The target was the gliding motility protein GldC from Sphingobacteriaceae.

Target sequence: MRTAEIKITVELDDKNMPENILWESTDAETKDQVPVKSMILALWDHNYKNSMRIDLWTKDMPVDEMKRFFYETLQTMGDSFLKATGEENIVEDLRDYCAHFAEKMGIDPKK

Starting minibinder: RKLYIIIRFEEDDDGYLITTLTILFEDDDGNIYLLKPMTIIQKIKDDDGNYPPNFNPDIILFLLQ

Every structure and binding verdict here came from computation, and none from experiment.

The first step made the swaps F9S, F62Y and L64Y. Binder Phe9 had paired its backbone with target Ala4 and leaned on target Ile6, while in the binder's helix Phe62 grazed target Asp27 and Leu64 covered target Arg2, Thr3 and Ala4. The set was predicted to be tolerated, with no real gain, so the starting design remained the running best. Ser9 kept only the backbone pairing, Tyr62 brushed target Ser80 and Tyr64 had no lasting contact. The contacts did not explain why these losses cost so little.

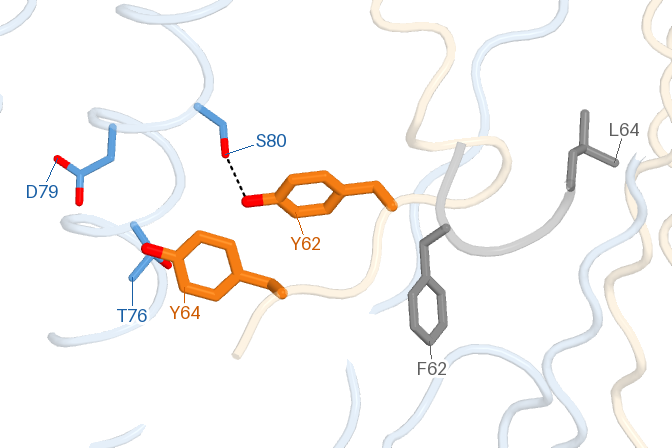
L64Y and F62Y near target Thr76, Asp79 and Ser80, with the old binder laid onto the new pose; old side chains are gray, new ones orange and target residues blue. In every panel, a dashed line is a polar contact in that particular model; the description keeps to bonds found in a majority of the models.

Next came F25V, I40R and L63N. Binder Phe25 had skimmed target Leu12, Ile40 had skimmed target Leu43, Trp44 and Asp45, and Leu63 had rested on target Ala4 and Ile6. Predicted affinity was lower. None of the new residues held on to the target, and losing the nonpolar cover of Leu63 was one plausible cause.

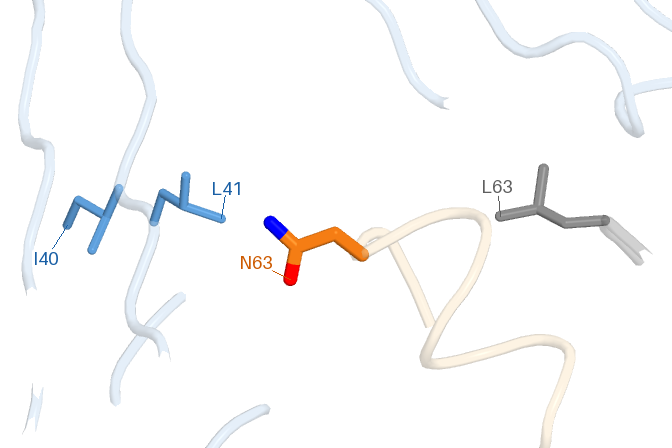
L63N with target Ile40 and Leu41, the old binder laid onto the new pose.

Step three combined Y4F, E11G, I23F and I40H. Binder Tyr4 had lain across target Lys7 and Thr9, and binder Glu11 had held target Arg2 through both backbone pairing and a salt bridge. Ile23 and Ile40 had only brushed the target, near its Ile54 and Leu43 respectively. This variant underperformed in silico, and no reliable complex emerged. Glycine removes the charge and tends to loosen a strand, making E11G a reasonable but unproven suspect.

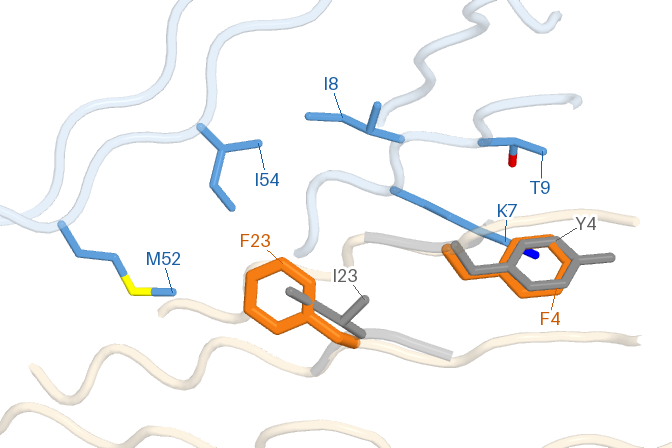
Y4F and I23F with target Lys7, Ile8, Thr9, Met52 and Ile54.

Step four tried P37E, I41P and L64F. In the binder's third strand, Pro37 had no persistent target contact and Ile41 made a backbone hydrogen bond to target His46, while in the helix Leu64 sat on target Arg2, Thr3 and Ala4. The swaps were expected to enhance affinity greatly, and all were carried into the new running best. Glu37 and Pro41 stayed clear of the target, and Phe64 covered the same residues as the leucine. Its broader ring may have fitted that stretch of strand better, though the other swaps could have helped through the binder's fold.

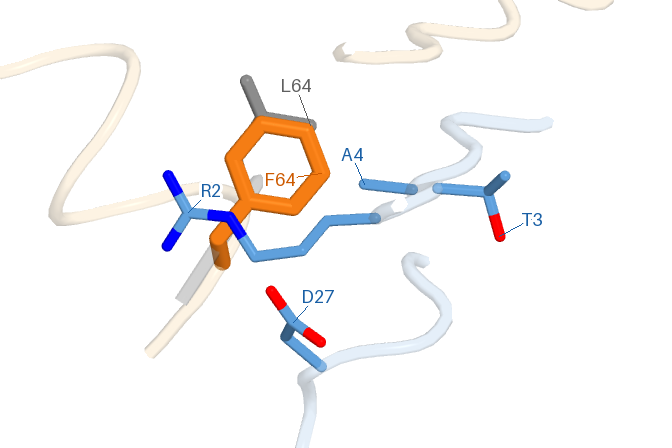
L64F with target Arg2, Thr3, Ala4 and Asp27.

Y4R, I23Y and P41D followed. Binder Tyr4 had spanned target Lys7 and Thr9, Ile23 had grazed target Ile54, and Pro41 had been free of the target. The result was a poorer predicted binder. Arg4 hydrogen-bonded to target Thr9 but left Lys7, Tyr23 lost touch, and Asp41 just reached target Asn47. Binder Leu3 also came off target Val10, so the new hydrogen bond apparently did not repay the lost packing.

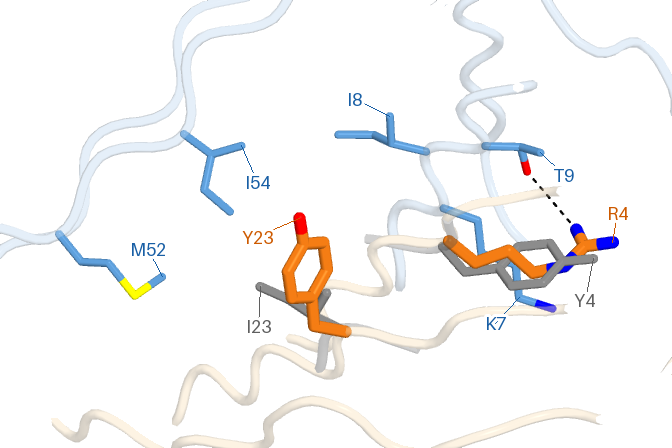
Y4R and I23Y with target Lys7, Ile8, Thr9, Met52 and Ile54.

Step six introduced R1I, F9I and F62R. Binder Arg1 had paired with the backbone of target Leu12 and hydrogen-bonded to the loop after it, at Asn16 and the backbones of Asp13 and Asp14. Phe9 had covered target Ala4 and Ile6, and Phe62 had no stable partner. The combination was predicted to be damaging. Ile1 and Ile9 stayed paired with the target strand, but the loop bonds and the ring's packing were gone, and Arg62 sat near the like charge of target Lys83. Any of these could have contributed.

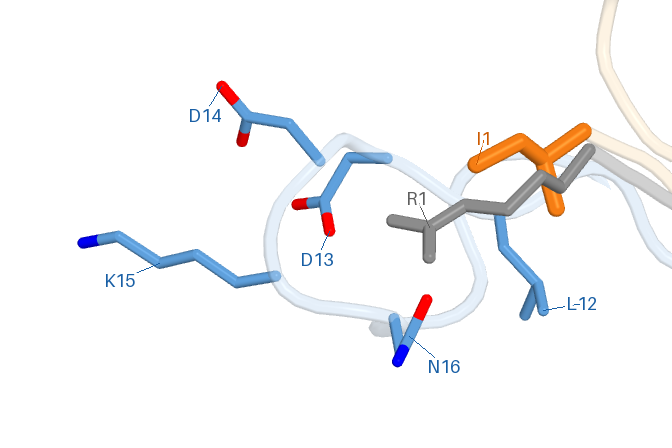
R1I with target Leu12, Asp13, Asp14, Lys15 and Asn16.

Y4G, I5T, I7Y and R8L all fell in the binder's first strand. Tyr4 had lain on target Lys7 and Thr9, Ile5 on target Ile8 and Ile54, and Ile7 on target Leu41, with both isoleucines also pairing backbones with the target. Arg8 had lightly touched target Ala4 and Glu5. Predicted affinity was far lower, and the binder could not be placed with confidence. Removing a ring and changing the size or polarity of both isoleucines probably undermined the strand pairing.

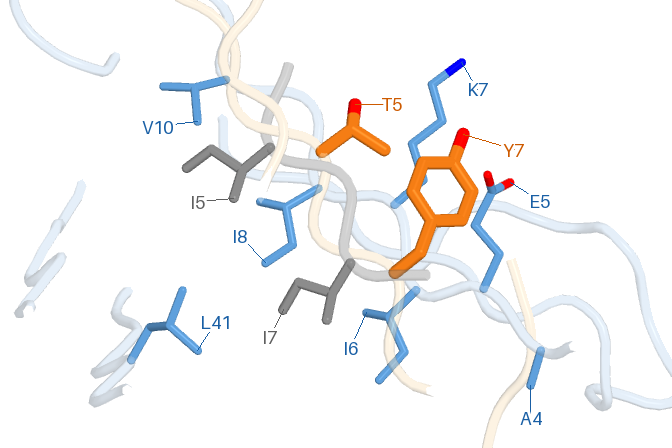
I5T and I7Y, laid onto the earlier design's pose, with target Ala4 through Ile8, Val10 and Leu41.

Step eight made R1L, I5E and E10Y. Binder Arg1 had gripped the target's Asp13–Asn16 loop, Ile5 had nestled against target Ile8 and Ile54, and Glu10 had rested on target Thr3. These swaps were expected to reduce affinity sharply, and the modelled complex was too uncertain to read. A charge among nonpolar side chains is usually costly, which pointed to Glu5, although leucine also lacked arginine's means of bonding to the loop.

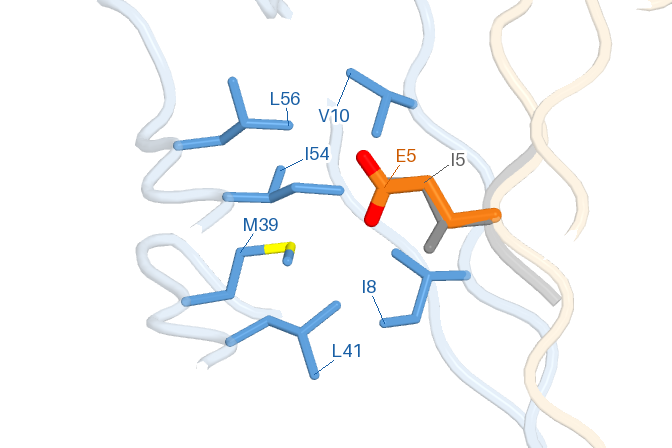
I5E with target Ile8, Val10, Met39, Leu41, Ile54 and Leu56.

Then came K2Y, L21Y, P52L and L61D. Binder Lys2 had leaned on target Glu11, and Leu21, in the second strand, on target Leu43 and Met52. Pro52 and Leu61 had no regular contact. This design outperformed the running best in silico and replaced it, keeping all four swaps. Tyr2 reached both Thr9 and Glu11 of the target, Tyr21 retained only Leu43, and Leu52 and Asp61 stayed off the interface. Binder Ile5 gained target Met39 and Ile23 settled onto target Ile54, while Ile7 left target Leu41 and Asp58 lost its salt bridge to target Lys83. Aromatic rings lie well across strand surfaces, so Tyr2 may have helped, but it was not tested alone.

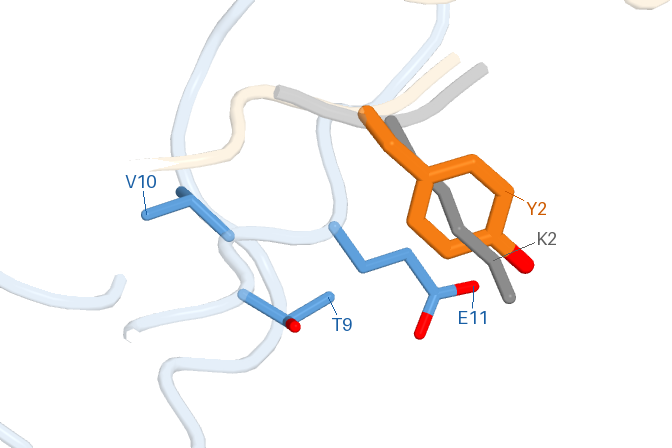
K2Y with target Thr9, Val10 and Glu11.

Step ten tested R1E, L3N, E10D and P57K. Binder Arg1 had bonded to the target loop, Leu3 had sat against target Val10, Glu10 had touched target Met1 and Thr3, and Pro57 had grazed target Lys83. The variant was a poorer predicted binder. Asp10 gained a hydrogen bond to target Thr3, but Glu1 lost the loop bonds, Asn3 kept only its backbone pairing and Lys57 found no partner. An acid was probably ill suited to a loop bearing aspartates, as was an amide to a valine.

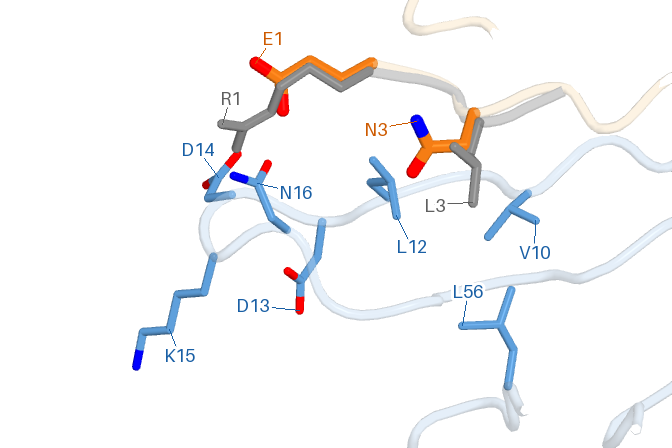
R1E and L3N with target Val10, Leu12 through Asn16, and Leu56.

L3W, I5S, F9Y and F62L came next. Binder Leu3 had met target Val10, Ile5 had met target Ile8, Met39 and Ile54, Phe9 had covered target Ala4 and Ile6, and Phe62 now rested on target Trp23. The set was predicted to be severely damaging. Trp3 actually reached further, adding target Leu12, Ile54 and Leu56, and Tyr9 kept the old contacts. However, Ser5 gave up Met39 and Ile54, Leu62 disengaged, and binder Phe25 came off target Leu12. The bulky tryptophan may have crowded its neighbours while serine left a gap.

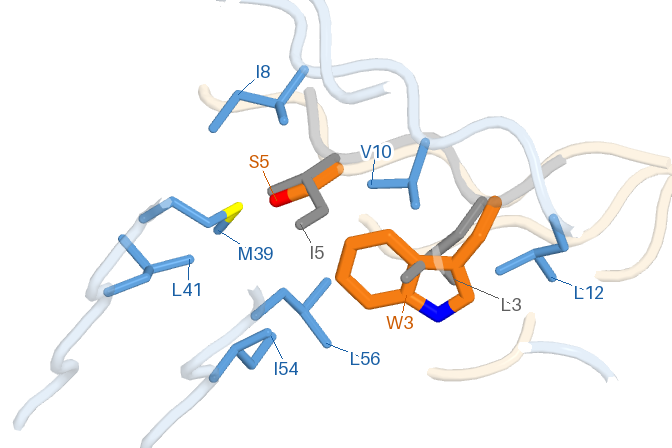
L3W and I5S with target Ile8, Val10, Leu12, Met39, Leu41, Ile54 and Leu56.

Step twelve brought Y4L, D13W and F64Y. Binder Tyr4 had bridged target Lys7 and Thr9, binder Asp13 had hydrogen-bonded to the backbone of target Met1, and Phe64 had covered target Arg2 through Ala4. Predicted affinity came out lower. Leu4 reached only Thr9, Trp13 traded the hydrogen bond for packing, and Tyr64 kept the same partners. The losses at positions 4 and 13 offered a likelier explanation than the added hydroxyl.

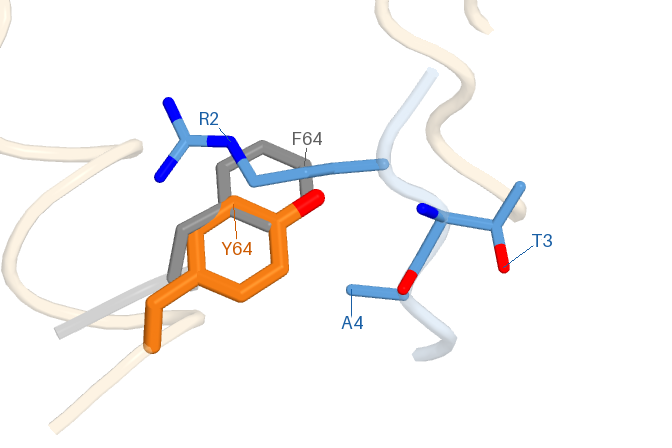
F64Y with target Arg2, Thr3 and Ala4.

The next swaps were L3V, E10S, N56A and F64L. Binder Leu3 had touched target Val10, Glu10 target Met1 and Thr3, Asn56 target Lys83, and Phe64 target Arg2 through Ala4. The design underperformed badly in silico. Every side chain had shrunk and lost contact: Val3 kept only backbone pairing, Ser10 only Thr3 and Ala56 nothing, while Leu64 merely brushed target Arg2 and Asp27. This fitted a preference for phenylalanine at 64 without isolating it.

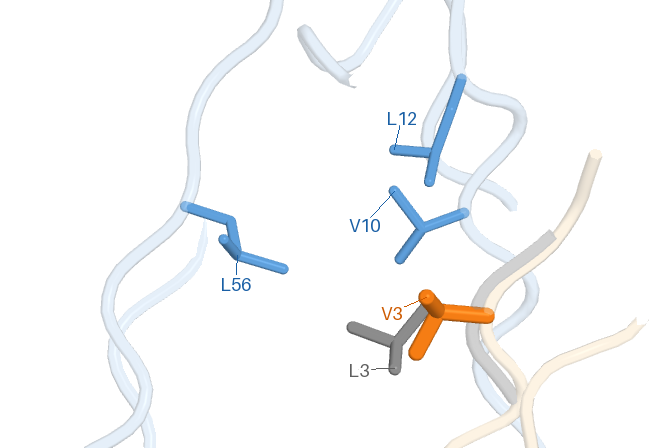
L3V with target Val10, Leu12 and Leu56.

Step fourteen combined Y2K, F9I, N54F and F55L. Binder Tyr2 had lain over target Thr9 and Glu11, and Phe9 over target Ala4 and Ile6. In a binder loop, Asn54 and Phe55 had hovered at target Lys83, with Asn54 also near Ala84. The changes were expected to reduce affinity. Lys2 lost Thr9, Ile9 kept only backbone pairing, and both loop residues drifted off. Losing the strand's rings may have mattered, although Ser9 had been tolerated in the first step.

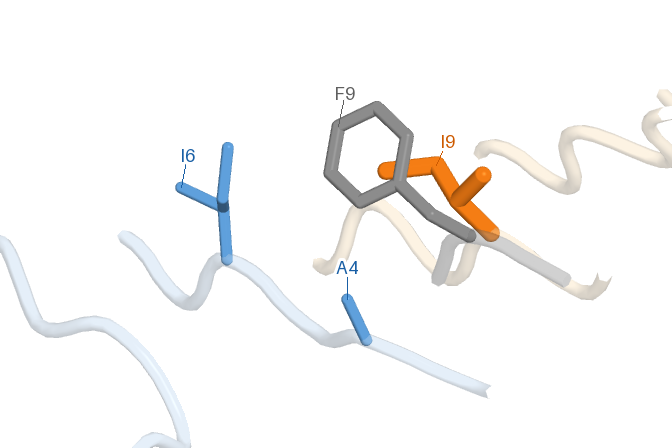
F9I with target Ala4 and Ile6.

Step fifteen made F25I, P53A and L63E. Binder Phe25 had pressed on target Leu12, Pro53 had skimmed target Lys83, and Leu63 had sat on target Ala4 and Ile6. This was a much poorer predicted binder. None of the replacements kept a contact, and binder Asp61 ended up near the like charge of target Asp27. As in step two, a polar residue at 63 and a smaller one at 25 probably left nonpolar target surface uncovered.

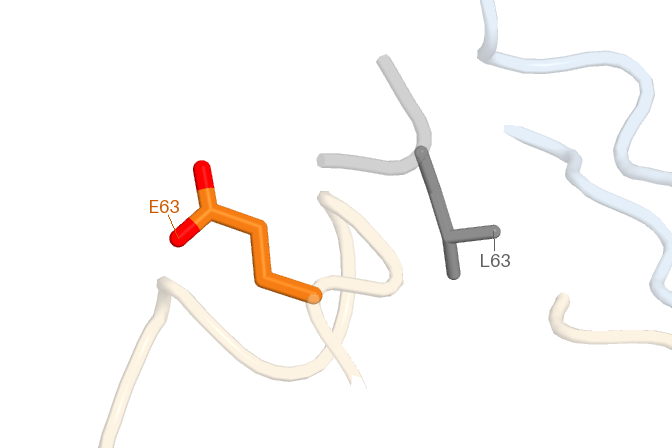
L63E, with the old binder laid onto the new pose and no target residue close enough to draw.

Step sixteen tried L3F, I7E, D13E and F55Y. Binder Leu3 had paired with and leaned on target Val10, Ile7 had paired with target Ile6, binder Asp13 had bonded to target Met1, and Phe55 had grazed target Lys83. Predicted affinity fell steeply, with no trustworthy binding mode. Extra bulk at position 3 or a charge on the strand's nonpolar face at 7 could have been responsible.

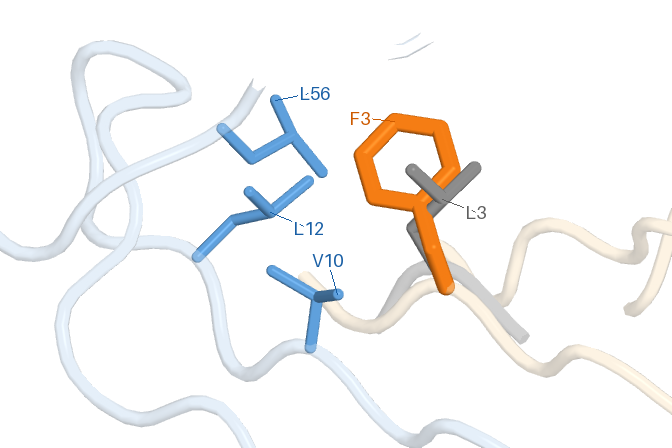
L3F, laid onto the earlier design's pose, with target Val10, Leu12 and Leu56.

The overall best was the design from step nine, carrying K2Y, L21Y, P37E, I41P, P52L, L61D and L64F. It was a far better predicted binder than the start, with a confidently modelled interface.

Final sequence: RYLYIIIRFEEDDDGYLITTYTILFEDDDGNIYLLKEMTIPQKIKDDDGNYLPNFNPDIIDFLFQ

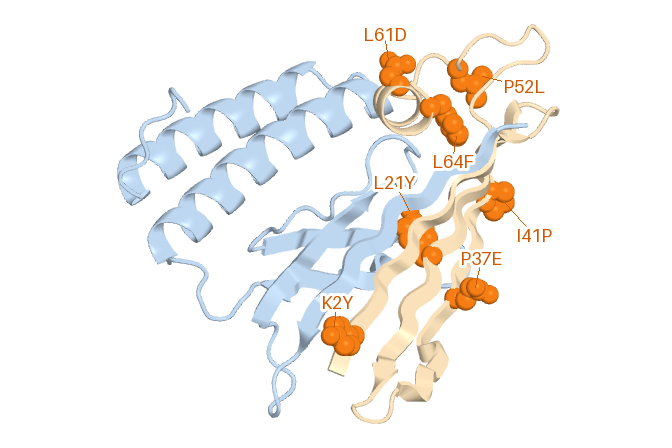
The whole final complex, with the target pale blue, the binder pale orange and side chains that differ from the start as orange spheres.

Swaps always came in groups, so the lessons for single positions remained inferences. The predictions favored a binder strand paired with target Arg2 through Leu12, using the backbones of binder positions 1, 3, 5, 7, 9 and 11. At its ends they favored Arg1 bonding to the target's acidic loop, Glu11 forming a salt bridge with target Arg2, and binder Asp13 holding target Met1. Between these, they favored medium-sized nonpolar residues, with Leu3 on target Val10, Ile5 among target Ile8, Met39 and Ile54, and isoleucine at 7. Tyrosines at 2 and 4 suited the strand's other face, over target Lys7, Thr9 and Glu11, while the case for Phe9 was less firm.

Beyond that strand, the predictions favored binder Phe25 on target Leu12, Leu63 on target Ala4 and Ile6, and Phe64 over target Arg2 through Ala4. They disfavored designs with polar or charged residues at binder positions 3, 5, 7 or 63, larger or smaller substitutes for Leu3, glycine in the pairing strand, or a replacement for Arg1.